Designing a minibinder against transcription elongation factor GreA

A proline flanked by two valines marks the site on this target, transcription elongation factor GreA from Candidatus Roizmanbacteria. They form a nonpolar stretch of loop beside an aspartate. The binder is a helical protein of 89 residues. All structures and outcomes described here are computed predictions, untested by experiment.

Target sequence: MKKVQLTKDGYDALEKEHLELVNLKKQKAIDRLQKARAMGDLSENSEYSAAKEDLAFIEGRIRELETLLKQAEIVNQKQANGKINIGCKVTVLKDGTKEIYTIVGEFEANPMEKKLSATSPIGKALLGKKIGETVKVDVPVGKLTYQIIDIKNG

Starting binder: GREEEVRRLIEELFLVAVIGYGGPFFLPAVTRLARRIARKARRLRGPKAREIARLLEELIELVKEMKSPDEPPSERIKAAFRALRRLIQ

Predicted structure:
């Protein structure tokens, strides 16, 4: 049985999506289908077909989310020993410039929000490191050297 | 201006290349953004803009040759980024 590793924020986002689908969007899709059914001959009705597809998509997504949430392992949290782990906000010094990355699971990665995947080369190099340590990583832009100057647990 | 927009987008490309490297979206994100920048650079005049567009087209082809998103980057890829860095300083 496979576990899916998520940050707390990632888990919460999926849980929120699930609740929204179950409590709101599924009912709206059912209502849309019922209205389309009332409009006449259903076998050729394009609105009825669209409503059926929408409901099927929502139901499929609900099942997918339920599976993901059951298999989820929330990666904790505070690394009590001061080491970088998934969920940490890490402040690094690169060439005299401070940068802050949030270490996240692979499907939560977002360059524009500085959300760095724990499975990426940079993420792997940072995992397990402490304040004061220096890591070097070979990436497409060249070799980067980071000195870790702060770690905050999410 | 148009030149400053190209500079900002190239900075964004560097960010995407660093943070996205090794992930499932690295190839499409770099490729899509590089194409966008190249189109905008072609509307500028001068040898700098022409070289930016050429480097981005080369970068797209080099990135497409990668067998996986976490393959060690070639010296050609690193050289293209270095040249882009120099052009936007």
């Amino acid at each position: 049985m496979k576990k899916v590793q998520l940050t707390k924020d990632g888990y919460d986002a999926l849980e929120k999506e699930h609740l929204e689908l179950v409590n709101l969007k599924k009912q709206k899709a059912i209502d849309r289908l019922q209205k389309a059914r009332a409009m006449g001959d259903l076998s050729e009705n394009s609105e009825y077909s669209a409503a059926k597809e929408d409901l099927a998509f929502i139901e499929g997504r609900i099942r997918e989310l339920e599976t993901l949430l059951k298999q989820a392992e929330i990666v904790n949290q505070k690394q009590a020993n001061g080491k970088i782990n998934i969920g940490c906000k890490v402040t690094v010094l690169k060439d005299g410039t401070k940068e802050i990355y949030t270490i996240v699971g692979e499907f939560e990665a977002n360059p524009m929000e500085k959300k760095l995947s724990a499975t990426s080369p940079i993420g792997k190099a940072l995992l397990g490191k402490k304040i004061g340590e220096t890591v070097k990583v070979d990436v497409p832009v060249g070799k980067l050297t980071y000195q870790i100057i702060d770690i905050k647990n999410g | 201006g148009r030149e400053e927009e190209v500079r900002r987008l190239i900075e964004e490309l560097f960010l995407v290349a660093v943070i996205g490297y090794g992930g499932p979206f690295f190839l499409p994100a770099v490729t899509r953004l590089a194409r966008r920048i190249a189109r905008k650079a072609r509307r500028l005049r001068g040898p700098k803009a022409r070289e930016i567009a050429r480097l981005l087209e080369e970068l797209i082809e080099l990135v497409k040759e990668m067998k996986s998103p976490d393959e060690p980057p070639s010296e050609r890829i690193k050289a293209a980024f270095r040249a882009l860095r120099r052009l936007i300083q």

That proline is the target's Pro140, and the binder's Tyr21, Phe26, Pro73, Ile77 and Phe81 gather around it. The binder's first helix also covers target residues Pro111, Met112 and Lys114. Every replacement is made in the binder, and each mutant is built from and compared with the working design, the best one so far.

The predicted verdict on arginine 32 to tyrosine is reduced binding. The arginine, in the second helix, has no stable contact, whereas the tyrosine hydrogen-bonds to the target's Asp54 and rests against Phe57. These added contacts do not explain the loss, and the mutant is set aside.

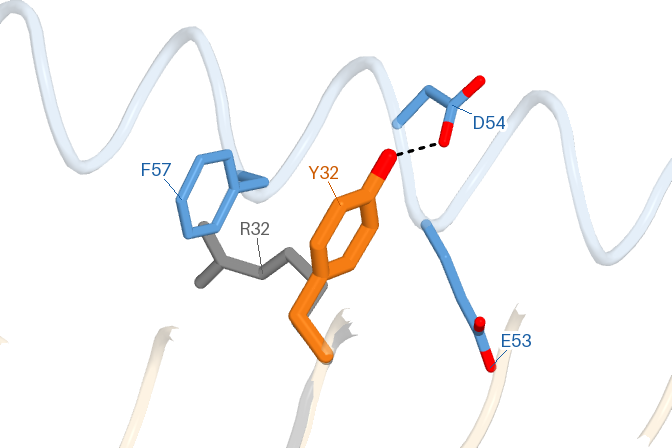
Arginine 32 to tyrosine near Glu53, Asp54 and Phe57, with the old side chain gray, the new one orange and target residues blue. Dashes in these pictures mark polar contacts in a single prediction; a bond that most other predictions lack is treated as absent in the text.

Following lysine 78 to leucine, the binder is expected to bind much less tightly. The lysine, in the fourth helix, forms a salt bridge with the target's Asp138 and lies against Gly142. Leucine touches Pro140 instead, and the binder's Pro73 and Ile77 lose contacts with the same loop. The charge pair probably helps seat this whole region.

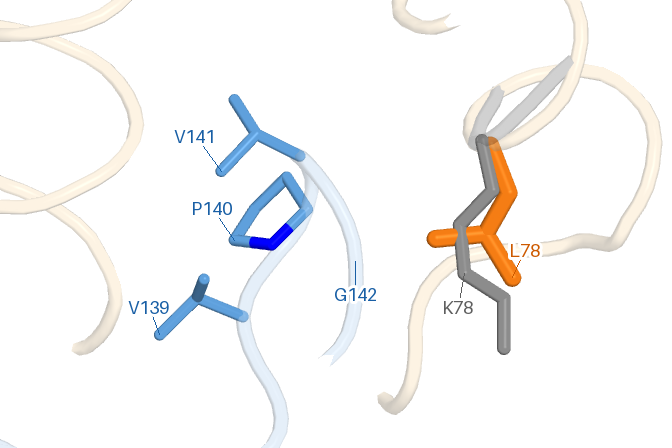
Lysine 78 to leucine beside target residues Val139 to Gly142.

After isoleucine 77 to threonine, the modelled binder holds on about as tightly as the working design. Isoleucine leans on the target's Pro140, which the smaller, more polar threonine only grazes, while the binder's Val16 gains contact with Pro111. Close packing at position 77 seems dispensable, but with no gain, isoleucine stays.

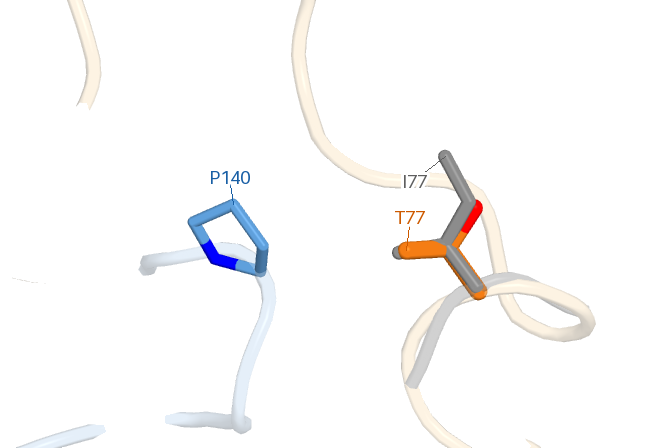
Isoleucine 77 to threonine beside the target's Pro140.

Together, glycine 20 to isoleucine, glycine 23 to asparagine and phenylalanine 26 to valine produce much looser predicted binding. In the working design, Gly20 skims the target's Pro111, Gly23 has no lasting contact and Phe26 meets Pro140. The mutant cannot be placed reliably on the target. Crowding or a changed backbone could be responsible, but no one replacement can be blamed.

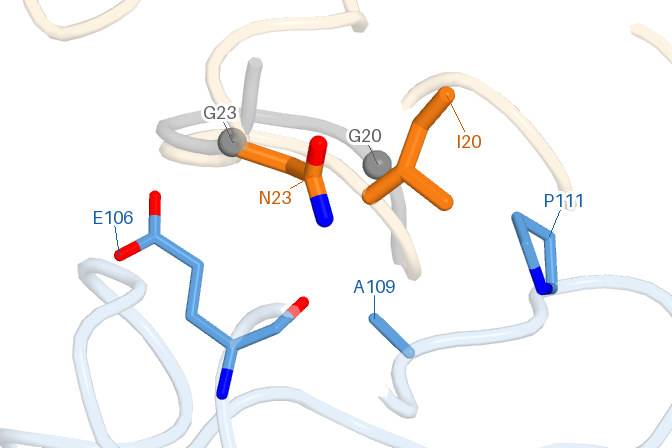
Glycine 20 to isoleucine and glycine 23 to asparagine, overlaid on the earlier pose near the target's Glu106, Ala109 and Pro111.

The computed verdict on tyrosine 21 to isoleucine is greatly reduced binding. From the loop after the first helix, the tyrosine spans the target's Pro121, Val139 and Pro140. With isoleucine, no dependable binding arrangement emerges. Aromatic rings stack well against proline, and a shorter, branched side chain probably cannot bridge these surfaces.

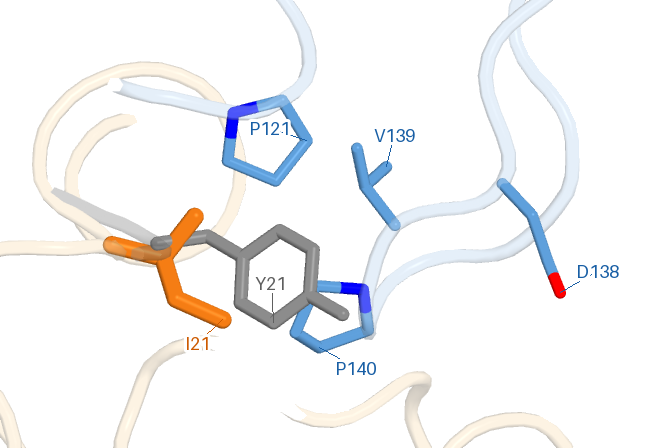
Tyrosine 21 to isoleucine, overlaid on the earlier pose near the target's Pro121, Val139 and Pro140.

Following phenylalanine 14 to threonine, glycine 20 to serine and lysine 78 to arginine, the binder is predicted to bind far less tightly. Threonine still touches the target's Val141, serine lacks glycine's faint contact with Pro111, and arginine keeps the Asp138 salt bridge while hydrogen-bonding to the Val139 backbone. Elsewhere, contacts shift, with the binder's Leu15 leaving Met112 and Ile77 leaving Pro140. The cause is unresolved, but keeping the salt bridge is evidently not enough.

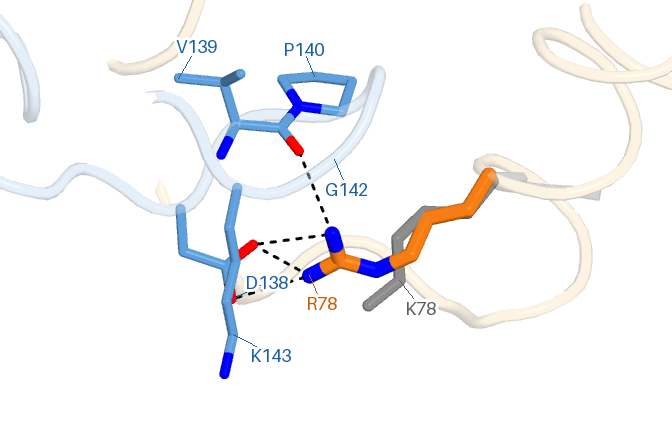
Lysine 78 to arginine near the target's Asp138, Val139 and Pro140.

After alanine 17 to isoleucine, the binder is expected to hold on far more loosely. Alanine, in the first helix, lightly brushes the target's Pro140 and Val141, and the mutant has no credible placement. A light contact need not mean spare room: the larger side chain probably collides with the loop.

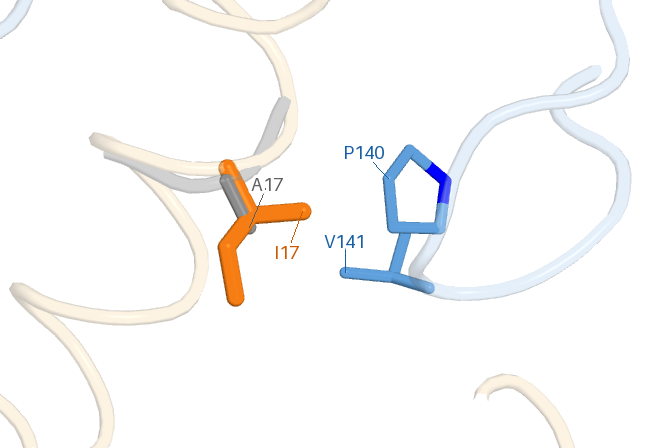
Alanine 17 to isoleucine, overlaid on the earlier pose beside the target's Pro140 and Val141.

Combining glycine 23 to alanine, phenylalanine 25 to methionine and arginine 32 to tyrosine produces tighter predicted binding. None of the old residues has a stable contact. Ala23 now grazes the target's Glu106 and Ala109, Met25 reaches Phe57 and Glu64, and Tyr32 lies against Glu53, Asp54 and Phe57, hydrogen-bonding to Asp54. The binder's Val16 and Asp70 gain contact with Pro111 and Pro121 respectively, while Phe26 leaves Pro140. Since Tyr32 alone is unfavorable, the gain seems to need one or both of its companions. This mutant becomes the working design.

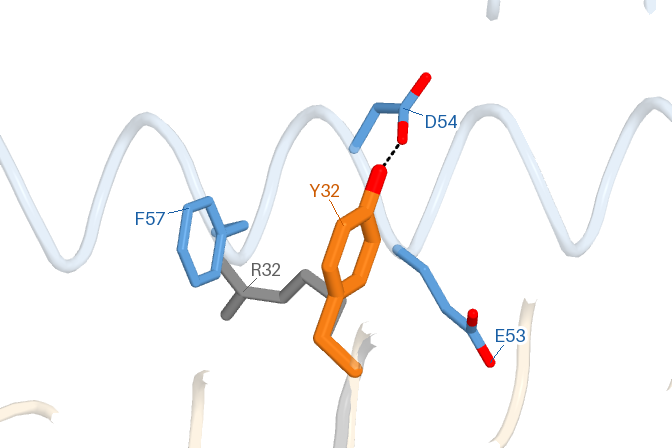
Arginine 32 to tyrosine beside the target's Glu53, Asp54 and Phe57.

The predicted verdict on glycine 1 to serine is essentially unchanged binding. Neither residue engages the target from the tip of the chain, and glycine is retained.

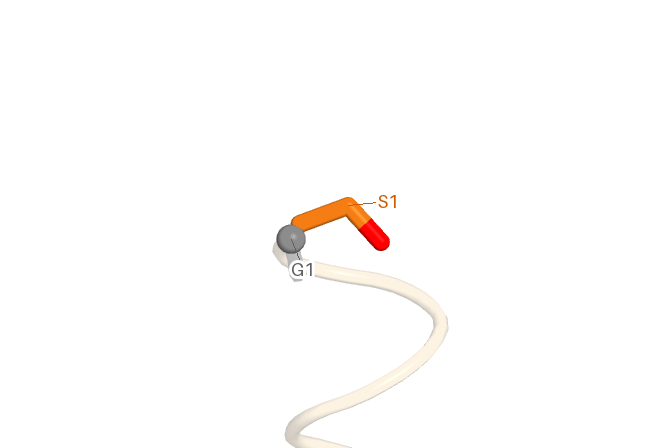
Glycine 1 to serine, with no target residue close enough to show.

Following proline 73 to valine, the binder is expected to bind less tightly. This loop proline lies along the target's Asp138, Val139 and Pro140, whereas valine keeps only Pro140. The binder's Ile77 also slips off Pro140, though Phe26 returns to it. Proline's rigid ring may hold the binder loop in a matching shape.

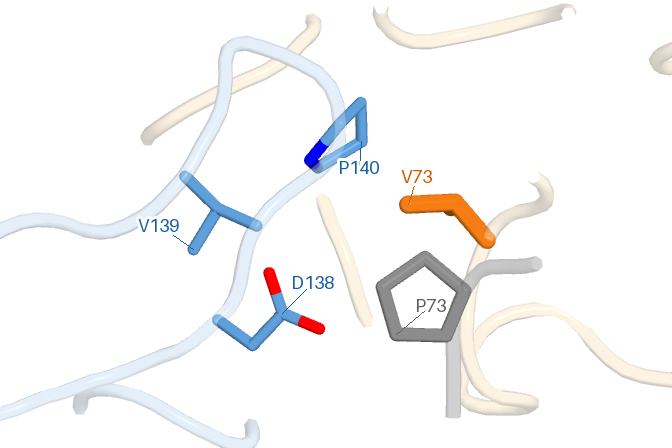
Proline 73 to valine beside the target's Asp138, Val139 and Pro140.

After alanine 17 to threonine, arginine 35 to lysine and arginine 39 to glutamate, the modelled binder holds on more loosely. Threonine presses more closely on the target's Pro140 and Val141, and the binder's Leu15 and Val16 lose Pro111. Arg35's slight contact with the target's Glu53 disappears, as does Arg39's salt bridge to it. Crowding at position 17 would fit the isoleucine result, but the charge reversal could matter as well.

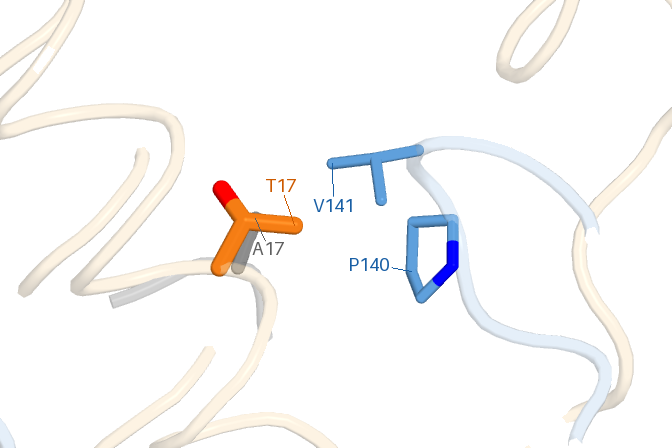
Alanine 17 to threonine beside the target's Pro140 and Val141.

Phenylalanine 81 to leucine produces looser computed binding. Both side chains reach the target's Pro140 and Val141 from the fourth helix, but in the mutant the binder's Phe14 loses Val141. The larger ring may fill this space better and support its neighbor.

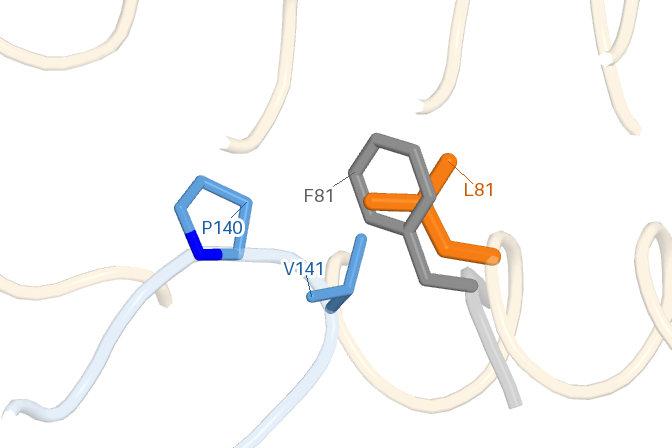
Phenylalanine 81 to leucine beside the target's Pro140 and Val141.

The predicted verdict on valine 16 to alanine, lysine 78 to glycine and arginine 85 to histidine is sharply reduced binding. Alanine keeps the contact with the target's Pro111, and position 85 stays unengaged. Glycine gives up the Asp138 salt bridge, and the binder's Phe14 and Leu15 lose contacts, although others appear along the second helix. The missing lysine is a likely contributor, given the leucine mutant at that position, but it is not isolated here.

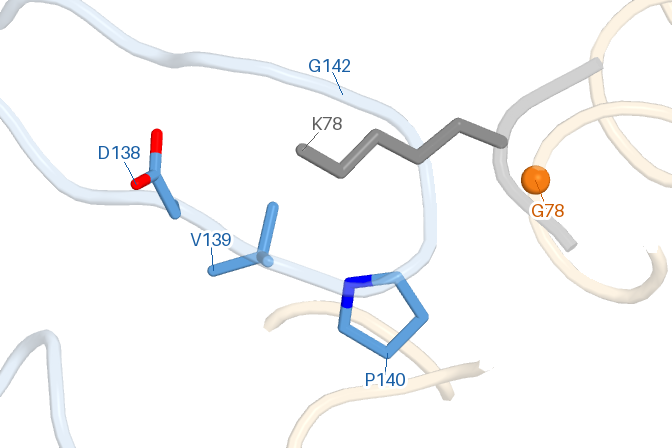
Lysine 78 to glycine near the target's Asp138, Val139, Pro140 and Gly142.

Following alanine 29 to threonine, the binder is predicted to bind more tightly. Alanine, in the second helix, just brushes the target's Phe57, and threonine has no persistent contact at all, so the contacts offer no explanation. The replacement joins the working design.

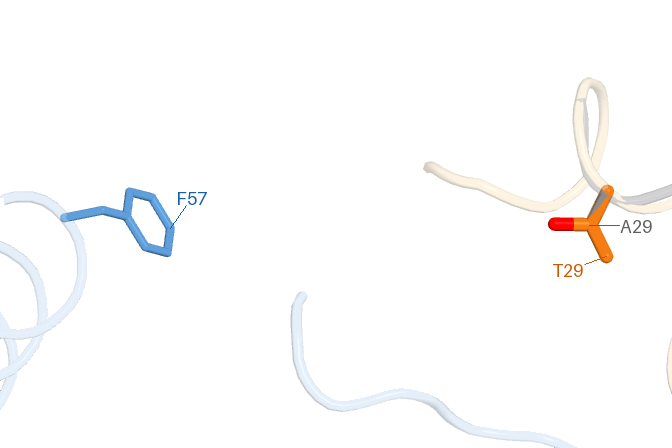
Alanine 29 to threonine near the target's Phe57.

After leucine 15 to glutamate, glycine 20 to leucine and isoleucine 77 to methionine, the binder is expected to hold on more loosely. Leu15 covers the target's Pro111, Met112 and Lys114. Glutamate forms a salt bridge with Lys114, but abandons Pro111 and Met112 and approaches the like charge of Glu99. Leu20 meets Ala109 and Pro111, Met77 keeps Pro140, and the binder's Glu12 loses Met112. Placing a charge on a largely nonpolar patch is a plausible cost, though the effects cannot be separated.

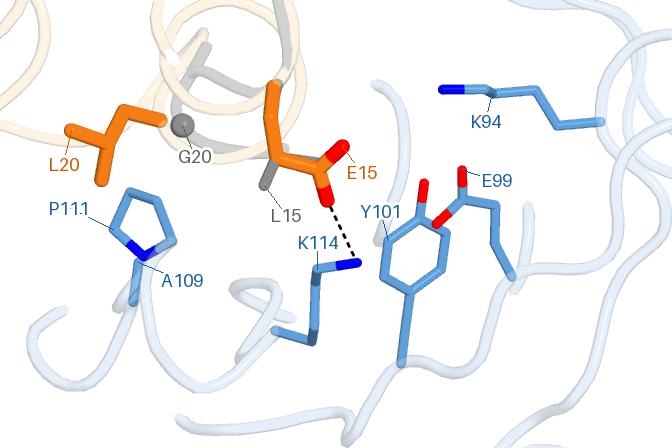
Leucine 15 to glutamate and glycine 20 to leucine near the target's Glu99, Ala109, Pro111 and Lys114.

Glutamate 65 to arginine produces about equivalent predicted binding. Neither residue contacts the target from the third helix, which probably explains why reversing the charge matters little. Glutamate stays.

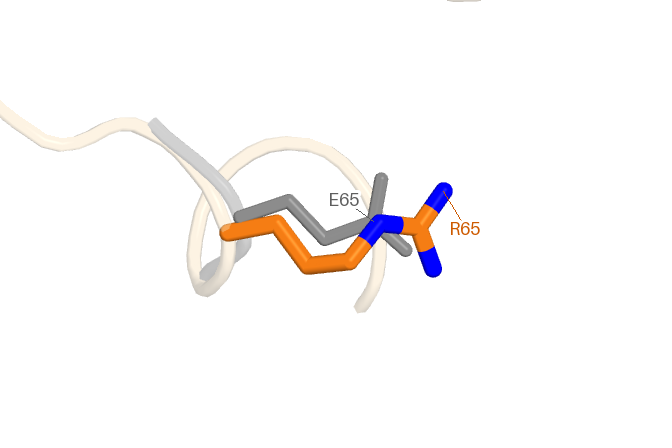
Glutamate 65 to arginine, with no target residue close enough to show.

The computed verdict on threonine 31 to isoleucine is practically unchanged binding. This second-helix position has no regular target contact with either side chain, and threonine is kept.

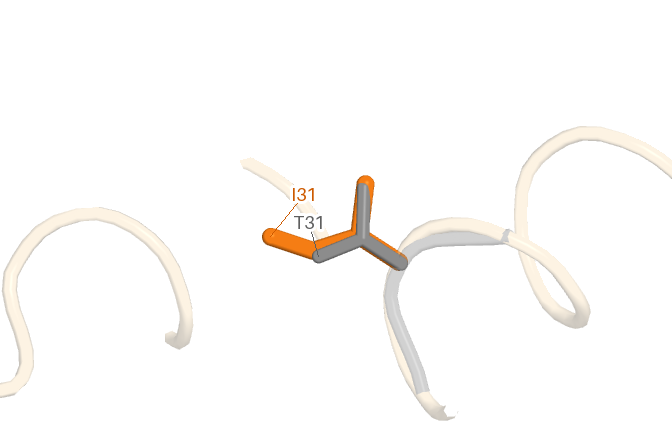
Threonine 31 to isoleucine, with no target residue close enough to show.

The best design therefore carries glycine 23 to alanine, phenylalanine 25 to methionine, alanine 29 to threonine and arginine 32 to tyrosine. It is predicted to bind far better than the starting binder, with a confidently modelled interface.

Final binder: GREEEVRRLIEELFLVAVIGYGAPMFLPTVTYLARRIARKARRLRGPKAREIARLLEELIELVKEMKSPDEPPSERIKAAFRALRRLIQ

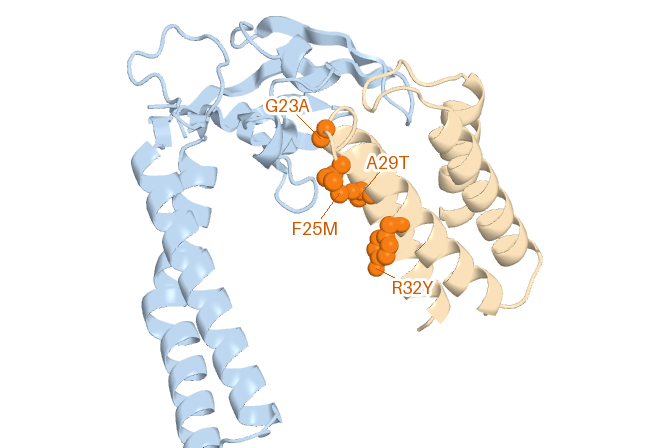
The final complex, with the target pale blue, the binder pale orange and side chains that differ from the start as orange spheres.

The predictions favor a binder that closely encloses the target loop from Asp138 to Gly142. That means aromatic rings at binder positions 21 and 81, a proline at 73, a small alanine at 17 and a lysine at 78 to pair with Asp138. Nonpolar side chains on the first helix complete the interface, with Phe14 and Val18 against the target's Val141, and Leu15, Val16 and Ile19 around Pro111, although these are not tested singly. The models also favor the four retained replacements, but none is among the stable contacts of the final complex, so their benefit may be indirect.

The changes to avoid, by these predictions, are added bulk at position 17, loss of the positive charge at 78 and aliphatic substitutes for the rings at 21, 73 and 81. A charge at 15 and anything larger than glycine at 20 are suspect, though seen only in combinations. Positions 1, 31, 65 and 77 tolerate the replacements tried.